User: How can a small protein cover exposed aromatic and aliphatic side chains on a set of strands while also satisfying the backbone groups and charges around them? The target is a CARDB domain-containing protein from Dehalococcoidia, possibly just one domain, and the design is a 63-residue minibinder.

Target: MYADITKIEAPSSVQAGEQVIVDVSVKNTDDSDEYMSVTAIFDSTSIPFQFDYLIVAPGQTVVFRGWFVMPSKDVRITVYSHYWDGSKWIQDDRMTKDIDVVLLTPQISEFKIADFNKV

Starting design: MKNNRLFFLEEYEGYKVYVDEDGVYYLYDEEHGPFAQVKAKSPEEAFEKGKELIERAERKRRR

In silico complex, binder last:
Amino acid sequence: MYADITKIEAPSSVQAGEQVIVDVSVKNTDDSDEYMSVTAIFDSTSIPFQFDYLIVAPGQTVVFRGWFVMPSKDVRITVYSHYWDGSKWIQDDRMTKDIDVVLLTPQISEFKIADFNKV
Amino acid sequence: MKNNRLFFLEEYEGYKVYVDEDGVYYLYDEEHGPFAQVKAKSPEEAFEKGKELIERAERKRRR
């Protein structure tokens, strides 16, 4: 394994409709420079990342930043790391991260708030 | 746009040097790629480290 996923940083919970920032840390455990990339999905949706790839020195850890809009349900992000072998990308490591949705209570507000207007 | 928080600092020998909000430096040349992420204390140091990494990696990939 060359492209070791060491950490997925994202909030444990996010309001539906808000943007989620996902930082994926990848360490090059090989003794030579490698081209590395990440891909990530939840519910068949691909998470876009800032860079398609980075060059990573031996022992270096780099961070790939991605983002998505939080749906109205809990998500499990699956992240894959890859390295370039000279001709193709080789899928290497895999890690998951669970994020709970937070729903504001606008539907409950709609039921009773007309009489209960808060300042 | 995508949540790209890179701030352009300077350009050296055709390489553009950026920094993110966490103080991490990036080098790339849009015409040639590839991208290098480096830790440095100045844009000049980032350029030196990033250029060396890019050039070294290119030699390894073979033409």
């Amino acid at each position: 394994m060359y492209a070791d996923i060491t950490k997925i940083e994202a909030p444990s919970s996010v309001q539906a409709g808000e943007q989620v920032i996902v930082d994926v840390s990848v360490k090059n455990t090989d003794d030579s420079d490698e081209y590395m990339s990440v891909t990530a999905i939840f519910d068949s949706t691909s998470i876009p990342f800032q860079f398609d790839y980075l060059i990573v020195a031996p022992g270096q850890t780099v961070v790939f930043r991605g983002w998505f809009v939080m749906p109205s349900k809990d998500v499990r992000i699956t992240v894959y790391s890859h390295y370039w072998d000279g001709s193709k990308w080789i899928q290497d490591d895999r890690m998951t991260k669970d994020i709970d949705v937070v729903l504001l209570t606008p539907q409950i507000s709609e039921f009773k708030i007309a009489d209960f207007n808060k300042v | 746009m995508k949540n790209n928080r890179l701030f352009f600092l300077e350009e050296y020998e055709g390489y553009k040097v950026y920094v993110d909000e966490d103080g991490v430096y990036y080098l790339y040349d849009e015409e040639h790629g590839p991208f290098a992420q480096v830790k440095a204390k100045s844009p000049e140091e980032a350029f030196e480290k990033g250029k060396e990494l890019i050039e070294r990696a290119e030699r390894k990939r073979r033409r």

Advisor: The binder starts with F35, on its fourth strand, pairing backbones with target I55. L6, Y26 and F35 lie against target F51, while D22 and R56 form salt bridges with target R65 and D33, respectively. All structures and outcomes here are computed predictions, untested by experiment. Residues are the binder's unless marked as the target's.

User: What do V19->K and F35->W do in the first trial?

Advisor: They are predicted to be harmless, with no gain, so the start remains the current lead. Position 19 makes no lasting target contact. Tryptophan, aromatic like phenylalanine, keeps the packing on target F51 and the backbone bond, though I54 loses touch with target I55.

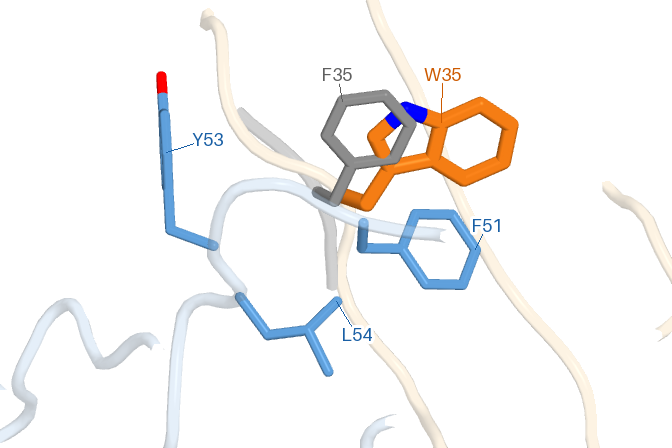
F35->W beside target F51, Y53 and L54, with the old side chain gray, the new orange and the target's residues blue. In every panel, a dashed line is a polar contact in that particular model; some don't hold up in repeat predictions, and the text doesn't count them.

User: What about N3->R, F35->M and A36->L?

Advisor: This variant ranks lower and cannot be placed reliably on the target. N3 had rested on target W67 and F35 on target F51, while A36 had no steady partner. Losing the aromatic ring may contribute.

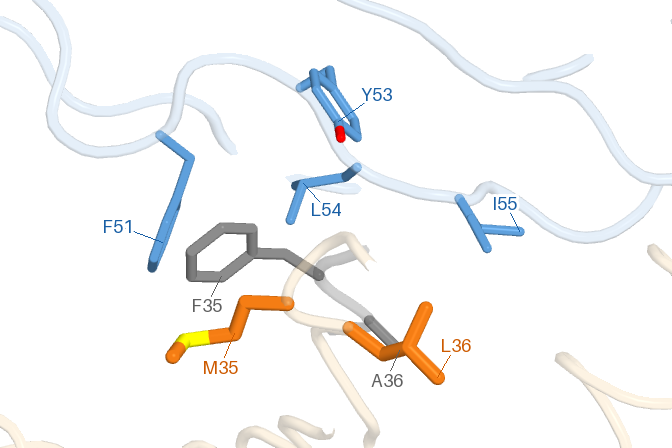
F35->M and A36->L near target F51, Y53, L54 and I55.

User: And N4->S, R56->E and R61->L?

Advisor: They are expected to hurt, and the binding mode becomes uncertain. In the lead, N4 touches target Q50 and R61 target Y35. Glutamate at 56 would plausibly repel target D33, which arginine attracts.

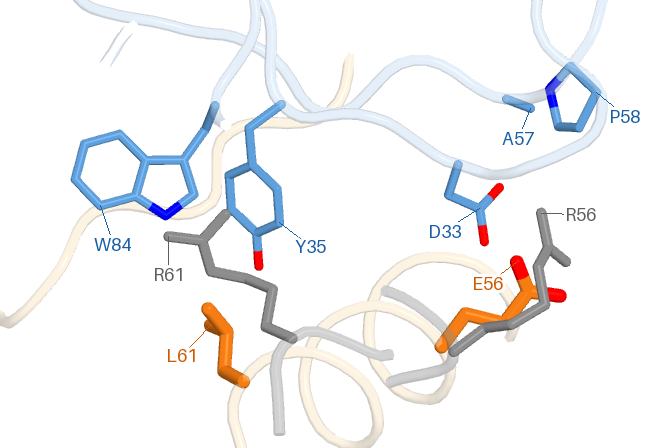
R61->L and R56->E, overlaid on the earlier pose, near target D33 and Y35.

User: How do R5->E, Y26->L and R56->L fare?

Advisor: The set is predicted to be harmful, leaving no dependable pose. R5 only grazed target Q50, so likelier costs are losing Y26's ring against target F51 and R56's charge beside target D33.

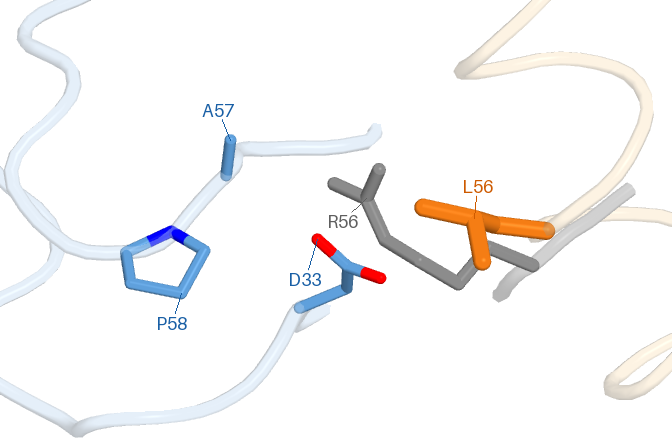
R56->L, overlaid on the earlier pose, near target D33, A57 and P58.

User: What happens with N3->K, A57->V and E58->F?

Advisor: The design ranks lower, and its new contacts are unclear. On the helix, A57 fitted against target Y35 and I55, and E58 skimmed that tyrosine. Bulkier replacements may crowd the spot.

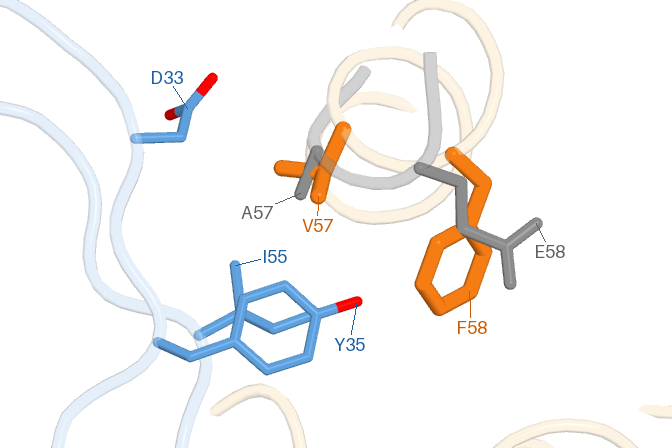
A57->V and E58->F beside target D33, Y35 and I55.

User: And K2->R, F35->L and L53->M?

Advisor: These mutations are expected to hurt, and no convincing complex emerges. K2 only brushed target W67, whereas F35 covered target F51 and L53 met target I55 and A57. Both hydrophobic positions stay hydrophobic, suggesting that shape also matters.

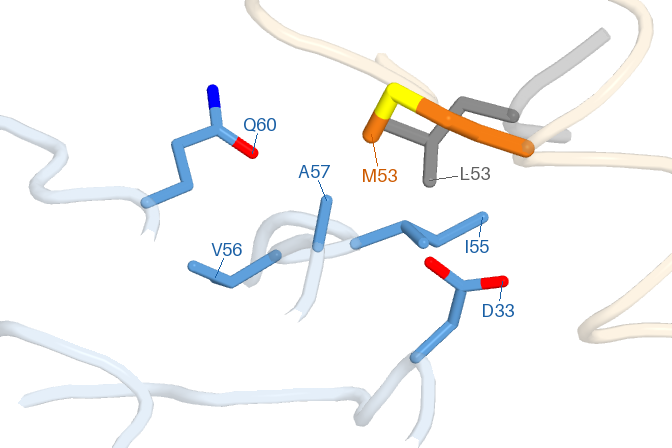
L53->M near target D33, I55, A57 and Q60.

User: What do H32->Y, P34->V and F35->W do?

Advisor: Together they are predicted to be helpful and give the new lead. V34 keeps proline's contacts with target Y53 and I55 and adds target Y35. W35 preserves phenylalanine's interactions, and position 32 stays unengaged. Valine generally suits strands better than proline, a plausible but unisolated cause.

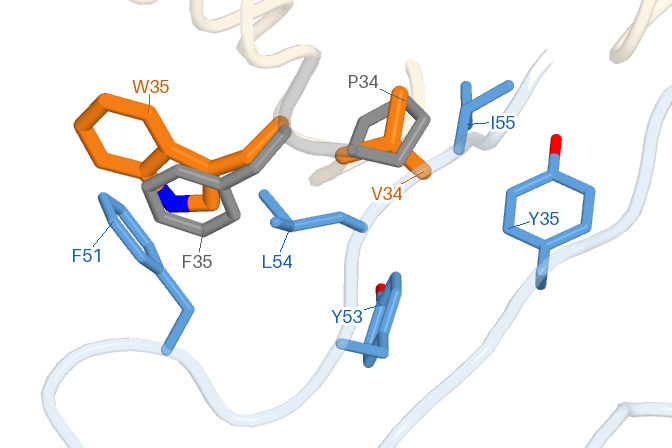
F35->W and P34->V with target Y35, F51, Y53 and I55.

User: How about K39->D and F47->Y?

Advisor: The pair ranks higher and is carried forward. Neither loop position 39 nor helix position 47 holds a target contact before or after, and G33 loses a backbone hydrogen bond to target Y53. The contacts don't explain the gain.

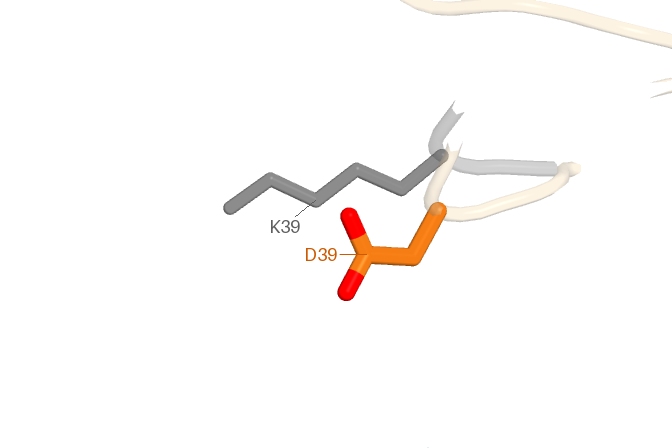
K39->D, with no target residue close enough to draw.

User: What about M1->L, D22->G and R56->E?

Advisor: They are predicted to be harmful, so the lead stands. Position 1 still just grazes target Q19. G22 gives up the salt bridge to target R65, and E56 puts a like charge beside target D33, so electrostatics probably contributes. R61 also loses a hydrogen bond to target Y35.

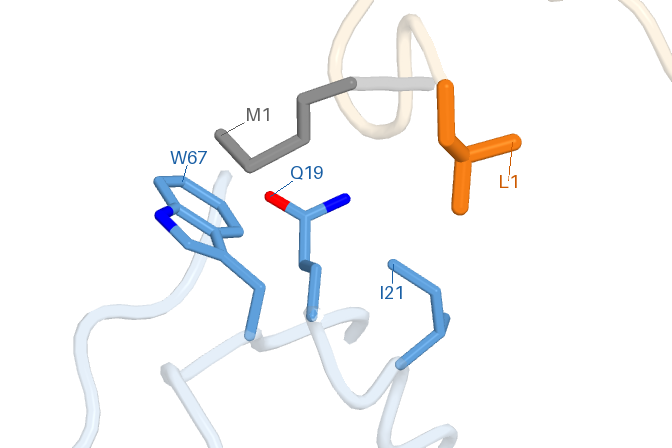
M1->L near target Q19, I21 and W67.

User: And R56->L with E58->A?

Advisor: This trial ranks lower. Leucine cannot form the salt bridge to target D33, and positions 58 and 61 lose their hydrogen bonds to target Y35. Gains elsewhere, including G33's bond to target Y53, apparently fail to compensate.

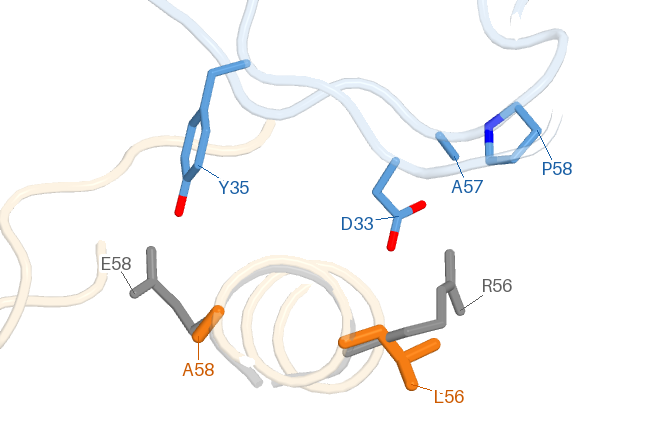
R56->L and E58->A beside target D33 and Y35.

User: What does D29->S do alone?

Advisor: It is expected to help and joins the current lead. Neither residue at this third-strand position engages the target, but N3 gains a hydrogen bond to target Q19. The benefit is presumably indirect.

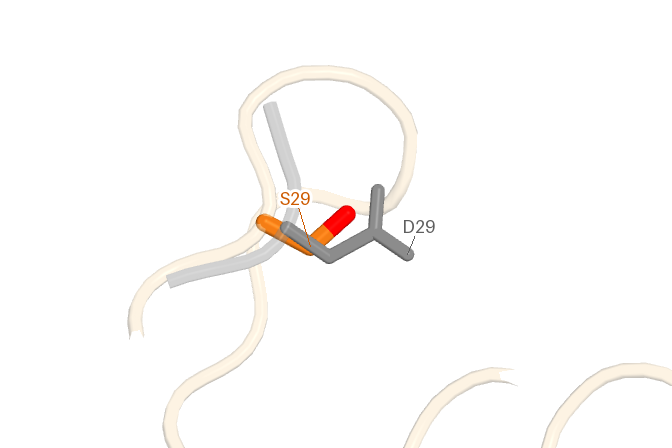
D29->S, with no target residue within drawing range.

User: How do L6->R, Y26->L and R56->I fare?

Advisor: They rank far lower, with no trustworthy placement. L6 and Y26 both covered target F51, and R56 paired with target D33. Disturbing hydrophobic packing and a salt bridge together could explain the drop.

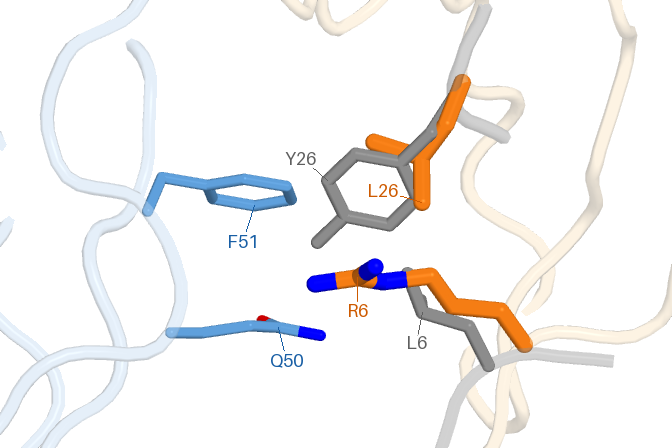
L6->R and Y26->L beside target Q50 and F51.

User: And V24->T with L27->A?

Advisor: They are predicted to be harmless but bring no advantage, and are not kept. These third-strand positions lack steady target contacts either way, although N3's hydrogen bond to target Q19 disappears.

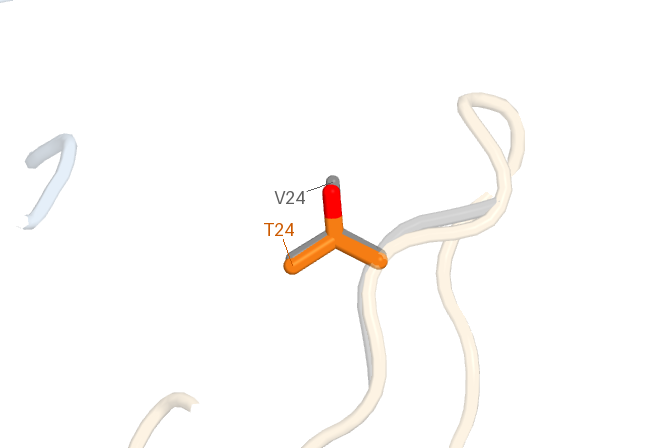
V24->T, with no target residue near enough to show.

User: What happens with V34->M, A57->I and K60->E?

Advisor: They are expected to hurt badly. M34 trades target Y53 for target Y35, I57 additionally reaches target E34, and E60 loses lysine's hydrogen bond to target S32. W35's backbone pairing with target I55 also goes, perhaps because added bulk pushes the strands apart.

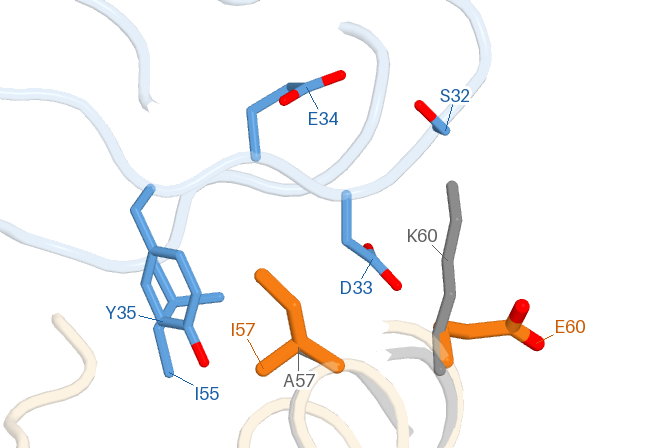
A57->I and K60->E near target S32, D33, E34, Y35 and I55.

User: What about N4->D, A36->K and I54->L?

Advisor: The variant ranks far lower, and its pose is unresolved. N4 had nestled against target Q50, R65 and W67, A36 skimmed target L54, and I54 met target I55. New charges beside hydrophobic surface may be costly.

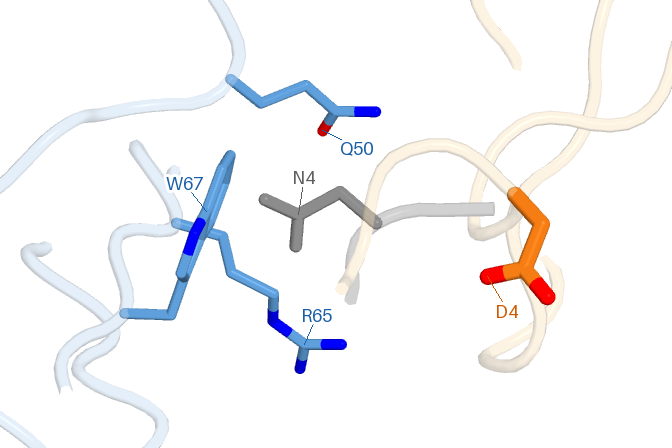
N4->D, overlaid on the earlier pose, near target Q50, R65 and W67.

User: And E30->P, W35->L and E44->R?

Advisor: The combination is predicted to be very harmful. L35 keeps the backbone bond and target F51 contact, even adding target L54, but V34 leaves target Y53 and I54 leaves target I55. Positions 30 and 44 stay unengaged. The missing ring or a strained fold could be responsible.

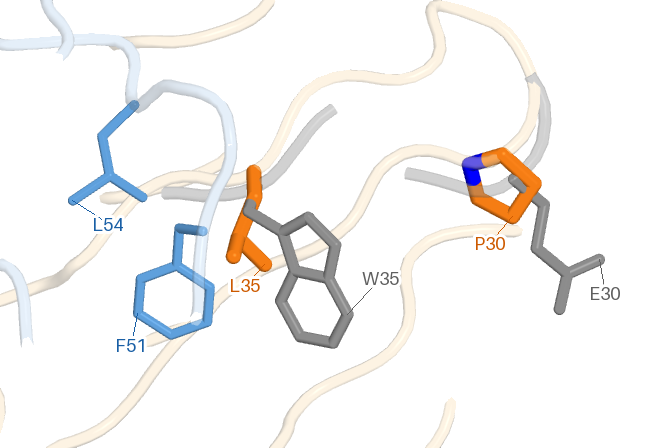
W35->L and E30->P, with target F51 and L54.

User: How about N3->S, V34->F and R56->K?

Advisor: These rank far lower, without a reliable docking arrangement. N3 had hydrogen-bonded to target Q19, and V34 lay against target Y53 and I55. Lysine preserves the charge facing target D33, so changes in size or reach seem likelier causes.

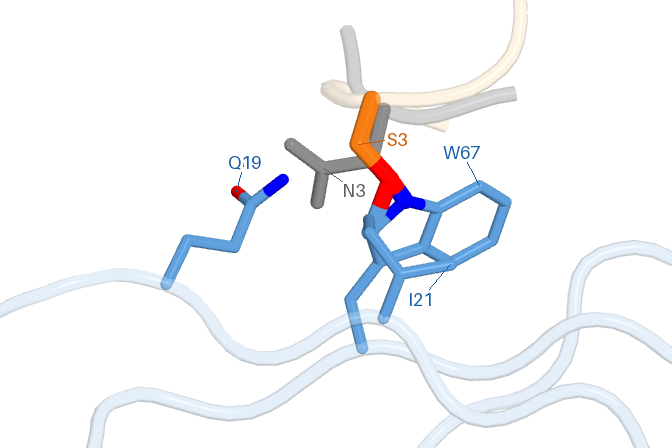
N3->S beside target Q19, I21 and W67.

User: What do V19->K, L27->A and Y28->V do?

Advisor: They are expected to help and are carried forward. None of these strand positions steadily touches the target. V34 shifts from target Y53 to target Y35 and I54 releases target I55, which hardly explains the gain. V19->K and L27->A each appeared in neutral trials, which points toward Y28->V without isolating it.

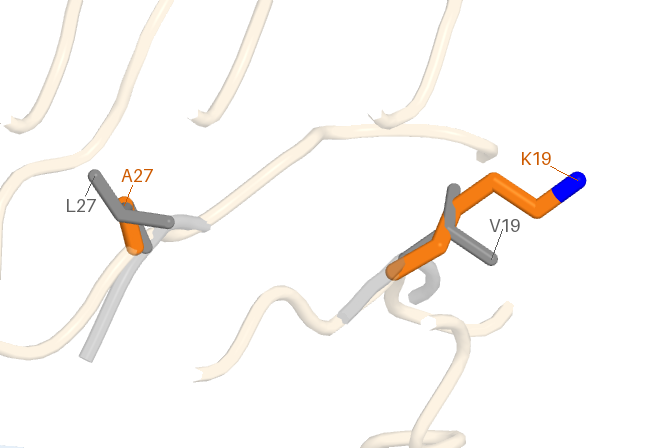
V19->K and L27->A, with no target residue close enough to draw.

User: And N3->D, L6->N and L53->R?

Advisor: They are predicted to be strongly harmful. D3 exchanges target Q19 and I21 for target W67, and N4 loses its backbone bond to target Q50. R53 keeps target I55 and A57 and bonds to target Q60. Polar N6 scarcely reaches target Q50 and F51, so losing leucine's packing is a plausible cost.

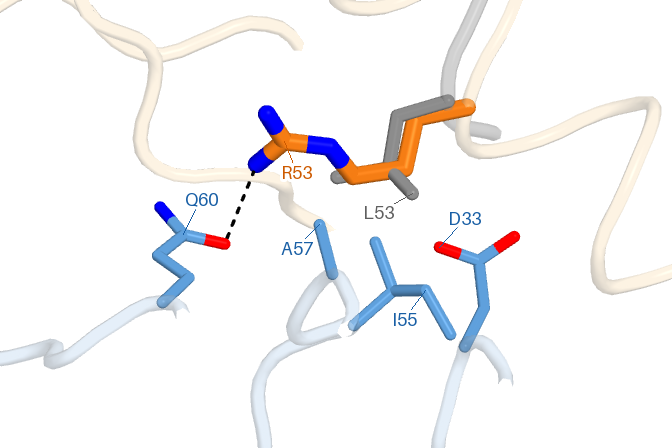
L53->R near target D33, I55, A57 and Q60.

User: Which design ranks highest overall, and what does this target want?

Advisor: The best ranks far above the start and has a confidently predicted interface. It carries V19->K, L27->A, Y28->V, D29->S, H32->Y, P34->V, F35->W, K39->D and F47->Y.

Final design: MKNNRLFFLEEYEGYKVYKDEDGVYYAVSEEYGVWAQVDAKSPEEAYEKGKELIERAERKRRR

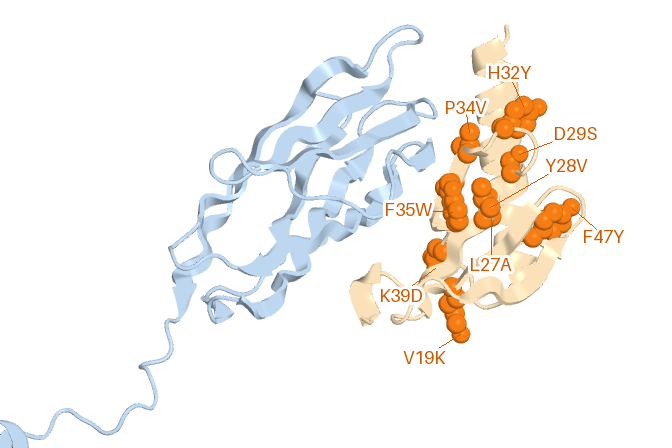
The final complex, with the target pale blue, the binder pale orange and side chains that differ from the start as orange spheres.

The predictions favor a strand that pairs with target I55, bearing valine at 34, an aromatic residue at 35 and Q37 for hydrogen bonds to target Q60 and V63. Hydrophobic L6 and aromatic Y26 help cover target F51, while L53 and a small A57 fit against target I55. Around this core, they favor acidic D22 opposite target R65, basic R56 opposite target D33, neutral polar N3 and N4 by target Q19 and Q50, and E58 and R61 at target Y35.

They disfavor removing the salt bridges, making position 6 polar, enlarging 34 beyond valine or 57 beyond alanine, and dropping the rings at 26 and 35, though these lessons come from combined mutations. Most retained changes lie outside the contact surface, so the predictions favor preserving the interface while tuning the scaffold behind it.